Target, a bacteriocin immunity protein from Lactobacillaceae: MFKTADKRKYLLDFLEKHPNLNHDEKKVISDTINSLNEPKVLPYREMTAMTNELQKLSLYGKLSDDGKILLKQLNRSNWFFGLYYNIRFFG

Starting antibody Fv: VH: EVQLVESGGGLVQPGGSLRLSCAASGYTYNNYVTHWVRQAPGKGLEWVGMILISDGKTRFNPNFKDRFTISADTSKNTAYLQMNSLRAEDTAVYYCATEFVGDLIIEYWGQGTLVTVSS VL: DIQMTQSPSSLSASVGDRVTITCKSSQSIYDSDYDVDLLAWYQQKPGKAPKLLIYWADYLQSGVPSRFSGSGSGTDFTLTISSLQPEDFATYYCQQAYSIPFTFGQGTKVEIK

A model of the two together, with the target as the first chain:
Amino acid sequence: MFKTADKRKYLLDFLEKHPNLNHDEKKVISDTINSLNEPKVLPYREMTAMTNELQKLSLYGKLSDDGKILLKQLNRSNWFFGLYYNIRFFG
Amino acid sequence: EVQLVESGGGLVQPGGSLRLSCAASGYTYNNYVTHWVRQAPGKGLEWVGMILISDGKTRFNPNFKDRFTISADTSKNTAYLQMNSLRAEDTAVYYCATEFVGDLIIEYWGQGTLVTVSS
Amino acid sequence: DIQMTQSPSSLSASVGDRVTITCKSSQSIYDSDYDVDLLAWYQQKPGKAPKLLIYWADYLQSGVPSRFSGSGSGTDFTLTISSLQPEDFATYYCQQAYSIPFTFGQGTKVEIK
């Protein structure tokens, strides 16, 4: 889950499968998809920024049930990336 | 705006100790790795070590691990390089620099602090 | 440890010249999980800290002029300055981030005539 194309495909698939996402959620996800489409983007930073925006929506009670599913999946992916980096460089 | 400011350099005798500080601002400190890199006069760059700010784990260039330690005080956004048993060959400008954790990009650097080890 | 070898050690060129600096790693620094080569280029002027120019072999750092570009893969990498400017007088370093200890090339000094 480190490649830009994989992350972009994941978000597009999520939008397609979850039509009940609200406007704020769709905007955050779509802005991220657009950012991931830019050449030479840093994909992990973009996904972390999106996760932070969704966490803000959660804090204000603005996440739908589908938005909560996405945030949970993103937190697991970030945990896996953090585990990989830590094992590789910090043991 | 990201800023890193090293301090604590100076003249020290062989066998002495010195602690360098790296004060950081303009970024969420816990999302980053802080690196120390040194440069002897007229020489190239040598990676000294790093600290993962989120959990305090450190790693070192094997040349330094028994003599140098790295720590951080997250309440002050400050990392430290403790140097012990200093030798003339440790004379260098010491830089701190930062990496958004996981990018493997040493992106922003301080201006460095000079350590001179001389009798 | 991965050794990084730069060539040439120094060069002299005129304003407007195309300058090419090479960097060779002692083993591949391509990471299949990142899908990039973990190679950076830095510029250092006398008395100043290094400045990141290029990361992941060919990604241009924000704020760096487009005359700088990186290329290469695996073990062989190139920094190109398409039209040398007076402010490009500096020493250039490559650096690998594939494995600890992270290592730098010995540097290439660019002098403007």

The site is largely helical. Target Tyr85, Phe89 and Phe90 offer aromatic surfaces, Leu42 adds a hydrophobic contact, and Lys40, Arg45 and Arg88 present positive charges. Numbering is sequential along each chain, and residues without a VH or VL label belong to the target. All structures and binding outcomes here are computational estimates, and none has been measured.

## Round 1: VH 50 and 99

The mutations are VH Met50 to Phe and VH Glu99 to Asp. The methionine lies against Phe90, and the glutamate hydrogen-bonds to Tyr85. The predicted interaction is essentially unaffected, so the starting design remains the running best. The new ring also reaches Tyr85 and Phe89, and the aspartate keeps the hydrogen bond. Losses elsewhere, including the bond from VL Asp33 to Tyr84, may offset the added packing.

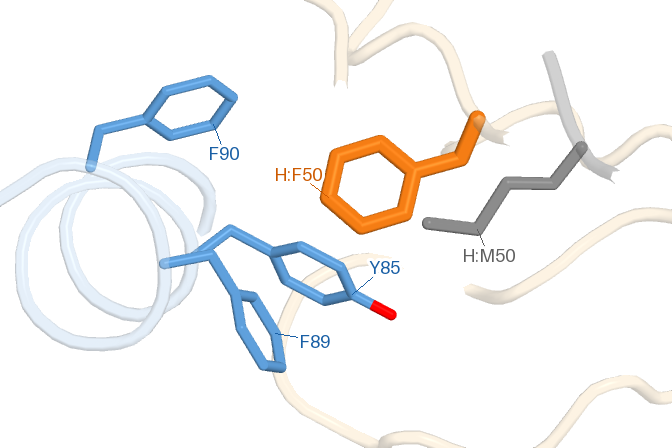
VH Met50 to Phe beside Tyr85, Phe89 and Phe90, with the old side chain gray, the new one orange and target residues blue. The close-ups each come from a single predicted structure, whose polar contacts are dashed; only those that persist from model to model count as bonds in the text.

## Round 2: VH 51, VL 55 and 100

This round combines VH Ile51 to Val, VL Tyr55 to Phe and VL Ile100 to Val. The first position has no steady contact, while the others meet Leu42 and Phe89, respectively. The modelled complex seems more tightly bound, and all three mutations carry forward. Both VL positions keep their partners, and VH Val51 grazes Phe90. Such small changes do not clearly explain the gain.

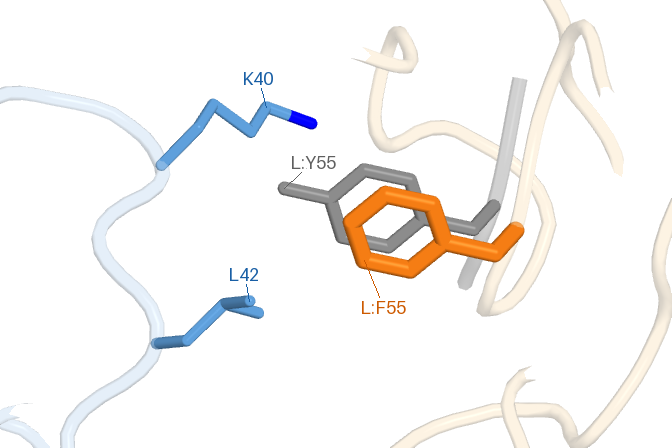
VL Tyr55 to Phe, with target Lys40 and Leu42.

## Round 3: VH 52 and 59

VH Leu52 to Gln and VH Arg59 to Ala alter CDR-H2. Both old residues contact Phe90, and the arginine also hydrogen-bonds to the Phe89 backbone. The pair is predicted to leave complex formation about the same and is not kept. Both replacements still touch Phe90, and a new glutamine bond to Asn86 may compensate for the lost backbone bond.

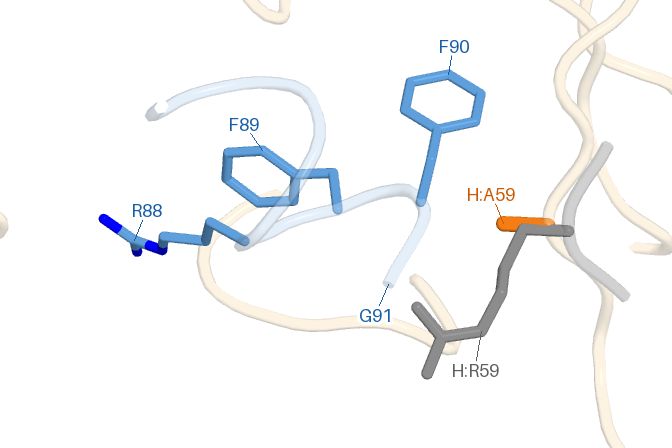
VH Arg59 to Ala, with target Arg88 through Gly91.

## Round 4: VH 59 and VL 55

VH Arg59 to Ile replaces the same arginine, while VL Phe55 to Tyr restores the original framework residue against Leu42. The predicted interaction suffers, and the running best stands. Isoleucine contacts Phe89 and Phe90, but its side chain cannot hydrogen-bond, and VH Val33 and VH Leu52 lose Phe90. These losses may be responsible, although the tyrosine, still on Leu42, could contribute.

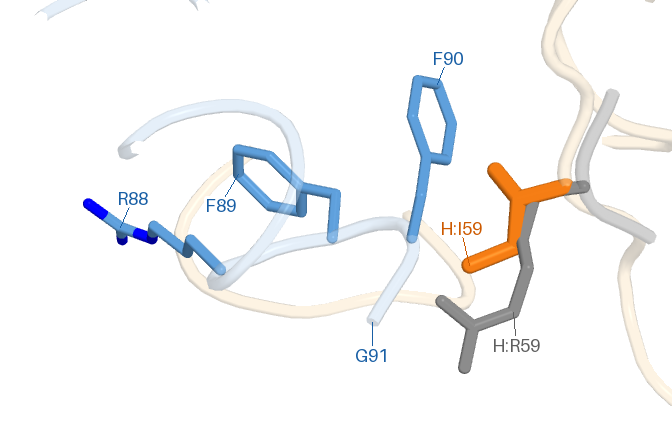
VH Arg59 to Ile, with target Arg88 through Gly91.

## Round 5: VH 51 and VL 98

VH Val51 to Leu changes a residue grazing Phe90, and VL Tyr98 to Glu changes one whose backbone bonds to Arg88. The modelled complex seems about as tightly bound, and neither is kept. Glutamate retains the backbone bond and adds a salt bridge to Arg88, whose benefit may be cancelled by the cost of desolvating the charges.

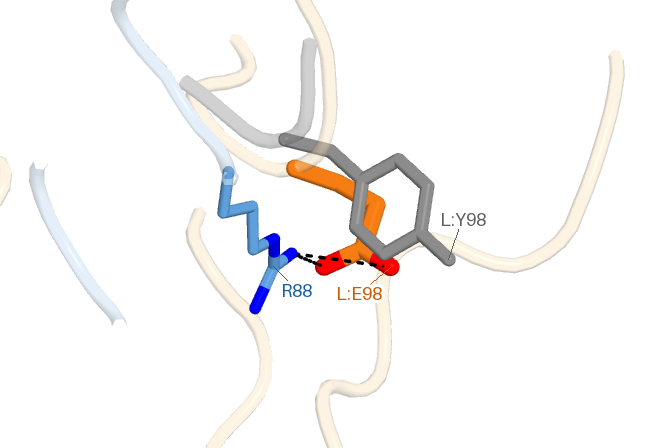
VL Tyr98 to Glu, with target Arg88.

## Round 6: VL 31 and 35

VL Asp31 to Thr and VL Asp35 to Ala replace CDR-L1 acids that form a salt bridge with Arg88 and touch Lys3, respectively. The pair is predicted to disfavor complex formation and is dropped. Neither new residue holds a steady contact, and the binder shifts on the target, suggesting that one or both acids help position it.

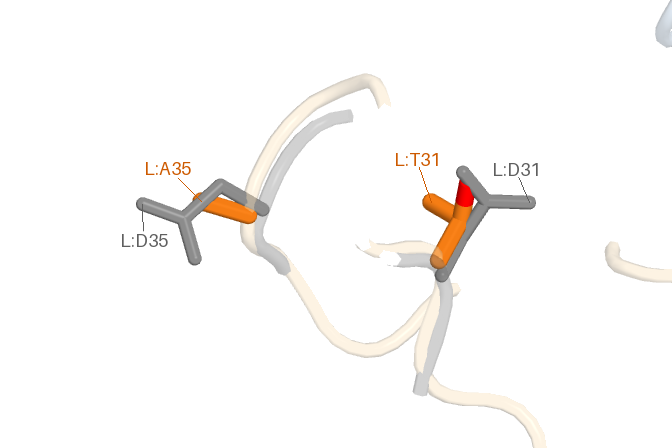
VL Asp31 to Thr and VL Asp35 to Ala, with the earlier binder overlaid on the variant's pose.

## Round 7: VL 38 and 98

VL Leu38 to Gln accompanies VL Tyr98 to Trp. The leucine only brushes Arg88, to which the tyrosine's backbone bonds. The computed interaction is largely unaffected, so the running best stays. Tryptophan keeps that bond and rests against Arg88, while glutamine makes no steady contact. VL 98 may tolerate varied side chains because it bonds through its backbone.

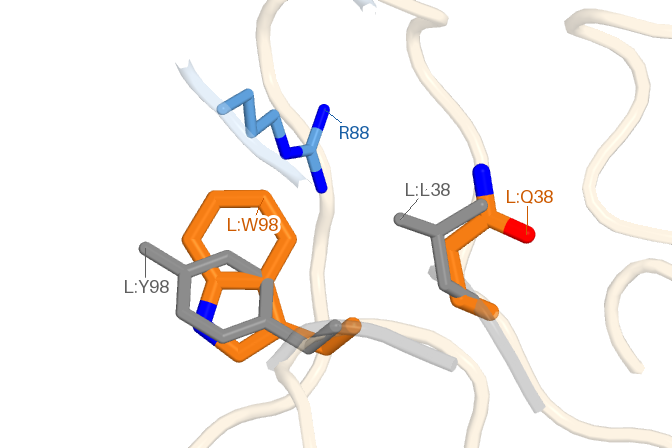
VL Tyr98 to Trp and VL Leu38 to Gln, with target Arg88.

## Round 8: VH 102 and VL 97

The mutations are VH Gly102 to Arg in CDR-H3 and VL Ala97 to Met in CDR-L3. The glycine lightly touches Phe2, Phe81 and Tyr85, and the alanine grazes Phe89. The modelled complex seems far more tightly bound, making this the running best. Arginine lies against Phe81, Gly82 and Tyr85, while neighboring VH Val101 trades Tyr85 for Tyr44, Arg45 and Thr48. Methionine still only grazes Phe89. Fuller CDR-H3 packing is a plausible cause, but neither mutation is tested alone.

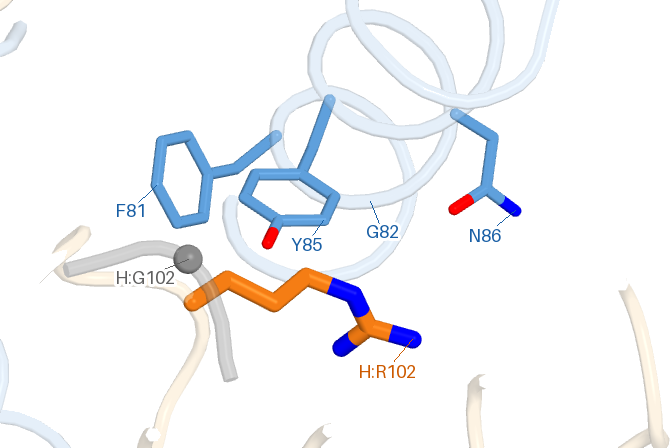
VH Gly102 to Arg, with target Phe81, Gly82, Tyr85 and Asn86.

## Round 9: VH 29 and VL 34

VH Tyr29 to Ile changes a residue now touching Asn52, and VL Tyr34 to Phe changes one against Tyr44 and Phe81. The pair is predicted to strongly disfavor complex formation and is dropped. Phenylalanine keeps its partners, but isoleucine loses Asn52, and some CDR-H3 packing disappears. Either the VH ring or the VL hydroxyl may help support that loop.

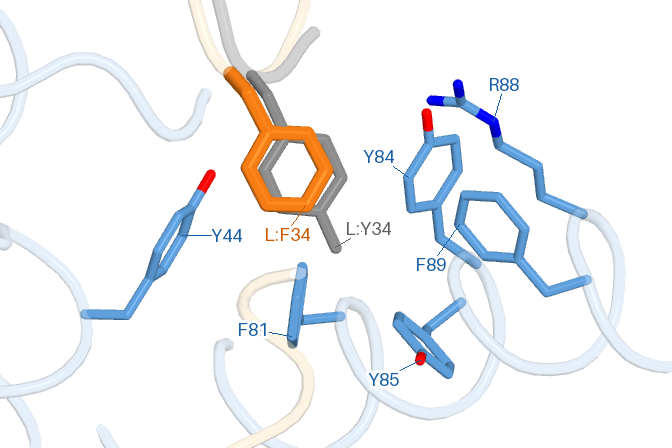
VL Tyr34 to Phe, with target residues including Tyr44 and Phe81.

## Round 10: VH 101 and VL 59

VH Val101 to Leu comes with VL Tyr59 to Leu. The valine sits against Tyr44, Arg45 and Thr48, and the tyrosine against Lys40 and Leu42. The predicted interaction suffers greatly, and neither is kept. The variant cannot be placed reliably, so crowding at VH 101 and lost aromatic packing at VL 59 are only possibilities.

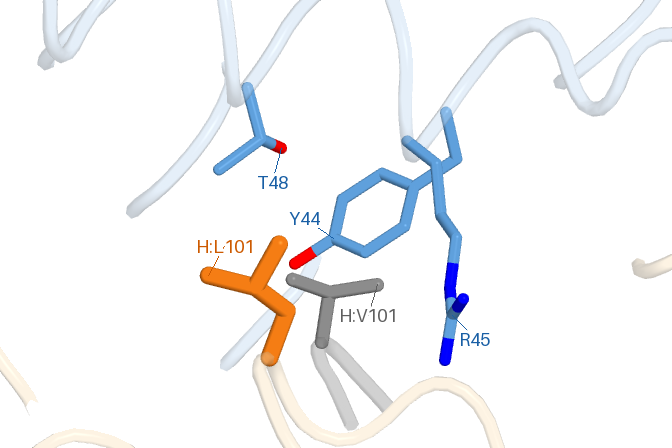
VH Val101 to Leu, with target Tyr44, Arg45 and Thr48.

## Round 11: VH 103 and VL 35

This round pairs VH Asp103 to Arg with VL Asp35 to Tyr. The VH acid touches Tyr44 and forms a salt bridge with Arg45, while the VL acid brushes Lys3. The modelled complex seems far more loosely bound, and the running best stands. No dependable binding geometry emerges, but repulsion between the new arginine and Arg45 is a reasonable suspect.

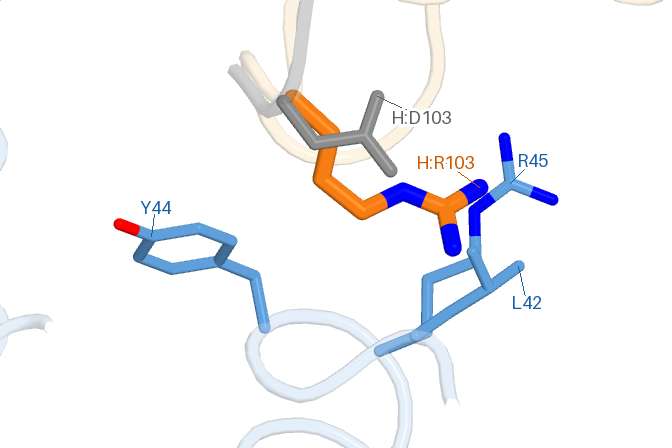
VH Asp103 to Arg, overlaid on the earlier pose with target Leu42, Tyr44 and Arg45.

## Round 12: VH 29 and VL 56

VH Tyr29 to Lys replaces the ring on Asn52, and VL Trp56 to Tyr replaces the one on Pro43 and Tyr44. The mutations are expected to disfavor complex formation and are discarded. Lysine scarcely reaches Asn52, the new tyrosine meets Leu42 instead, and VH Asp103 and VL Tyr34 lose Tyr44. Thinner packing around Tyr44 may explain the decline.

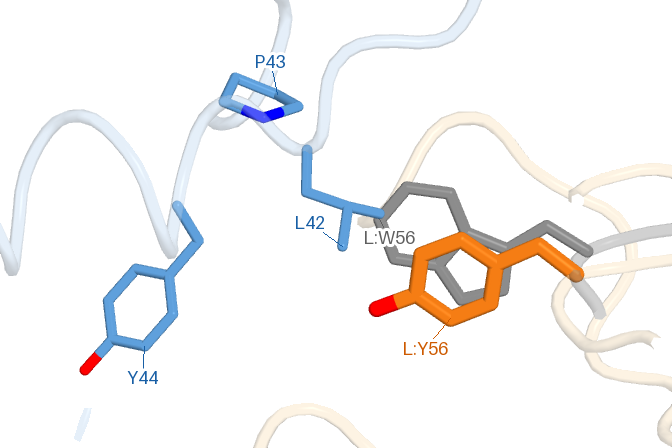
VL Trp56 to Tyr, with target Leu42, Pro43 and Tyr44.

## Round 13: VH 52 and VL 34

VH Leu52 to Ile alters a contact with Phe90, and VL Tyr34 to Ser alters those with Tyr44 and Phe81. The computed interaction suffers badly, and neither carries forward. The variant's placement is too uncertain to assign contacts, though serine is probably too small to replace a ring against those aromatics.

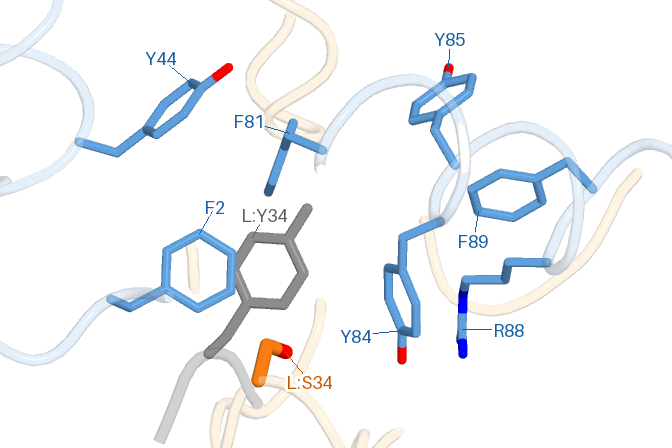
VL Tyr34 to Ser, with target residues including Tyr44 and Phe81.

## Round 14: VH 52 and VL 35

VH Leu52 to Phe joins VL Asp35 to Glu. The leucine rests on Phe90, and the aspartate just reaches Lys3. The modelled complex seems more tightly bound, and the variant becomes the running best. Phenylalanine stays on Phe90, while glutamate lies along Lys3 and hydrogen-bonds to the Thr4 backbone. The acid's longer reach and ring-to-ring packing may both help.

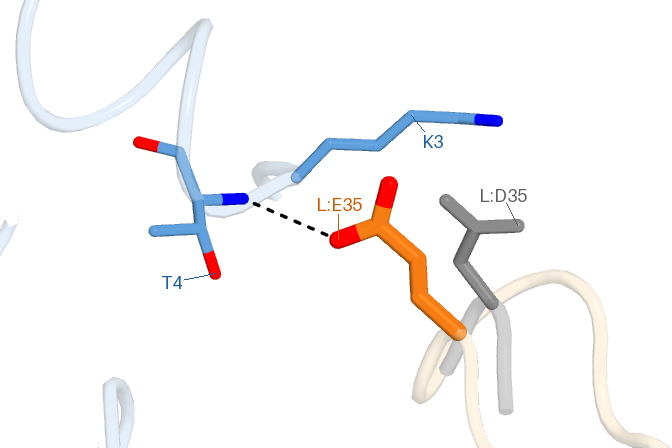
VL Asp35 to Glu, with target Lys3 and Thr4.

## Round 15: VL 35 and 36

VL Glu35 to Asp shortens the acid contacting Lys3 and Thr4, and VL Val36 to Ala trims a residue with no steady target contact. The pair is predicted to disfavor complex formation and is dropped. Aspartate loses the Thr4 bond and only brushes Lys3. This supports a role for reach, although alanine, also out of contact, could affect the loop's shape.

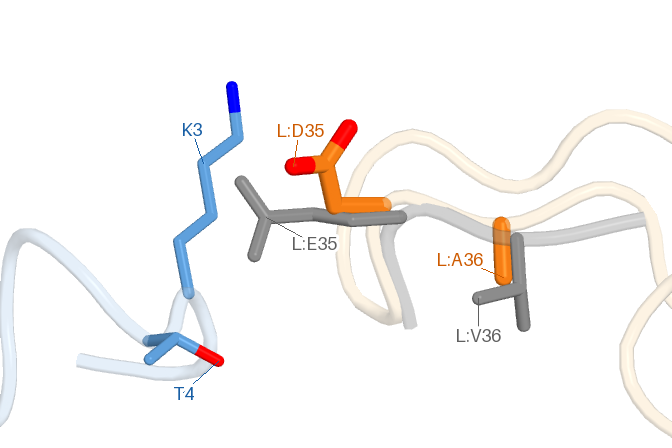
VL Glu35 to Asp and VL Val36 to Ala, with target Lys3 and Thr4.

## Round 16: VH 103 and VL 31

VH Asp103 to Glu and VL Asp31 to Asn change salt-bridge partners of Arg45 and Arg88, respectively. The modelled complex seems far more loosely bound, and neither is kept. With no reliable placement, the cause is uncertain, but acid length at VH 103, charge at VL 31, or both may matter.

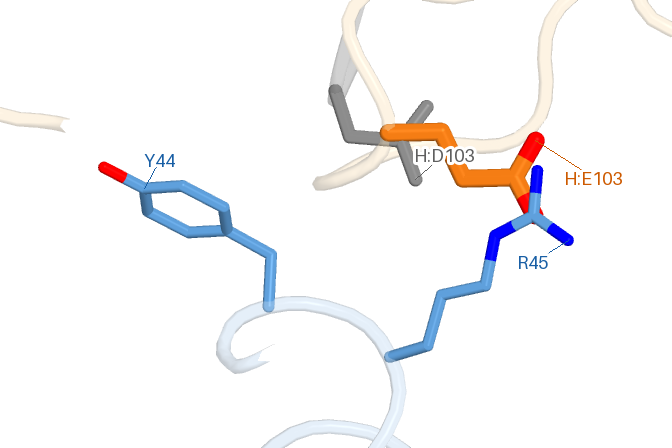
VH Asp103 to Glu, overlaid on the earlier pose with target Tyr44 and Arg45.

## The resulting design

The overall best comes from round 14: VH: EVQLVESGGGLVQPGGSLRLSCAASGYTYNNYVTHWVRQAPGKGLEWVGMVFISDGKTRFNPNFKDRFTISADTSKNTAYLQMNSLRAEDTAVYYCATEFVRDLIIEYWGQGTLVTVSS VL: DIQMTQSPSSLSASVGDRVTITCKSSQSIYDSDYEVDLLAWYQQKPGKAPKLLIFWADYLQSGVPSRFSGSGSGTDFTLTISSLQPEDFATYYCQQMYSVPFTFGQGTKVEIK

It carries VH Val51, VH Phe52, VH Arg102, VL Glu35, VL Phe55, VL Met97 and VL Val100. It is predicted to bind far better than the start, with a confidently modelled interface.

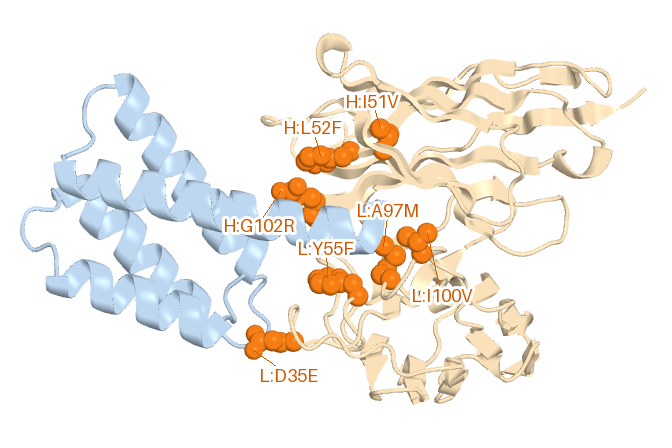
The whole final complex, with the target pale blue, the binder pale orange and side chains that differ from the start as orange spheres.

## What the target wants

The predictions favor acids facing the target's basic residues: aspartate at VH 103 for Arg45, aspartate at VL 31 for Arg88, and the longer glutamate at VL 35 for Lys3 and the adjacent Thr4 backbone.

They also favor close packing. Compact VH Val101 and aromatic VL Tyr34 and VL Trp56 surround Tyr44, the long VH Arg102 side chain covers Tyr85, and VH Tyr29 meets Asn52. Hydrophobic VH Phe52, VL Val100 and VL Phe55 suit Phe90, Phe89 and Leu42, respectively. Extra contacts at VH 50 or VL 98 bring no evident gain.

Because the mutations come in groups, these preferences are inferences. The predictions argue against neutralizing VL Asp31, reversing the charge of VH Asp103 or lengthening it, enlarging VH Val101, shortening VL Glu35, or replacing the aromatics at VH 29, VL 34 and VL 56, even when a substitution looks conservative.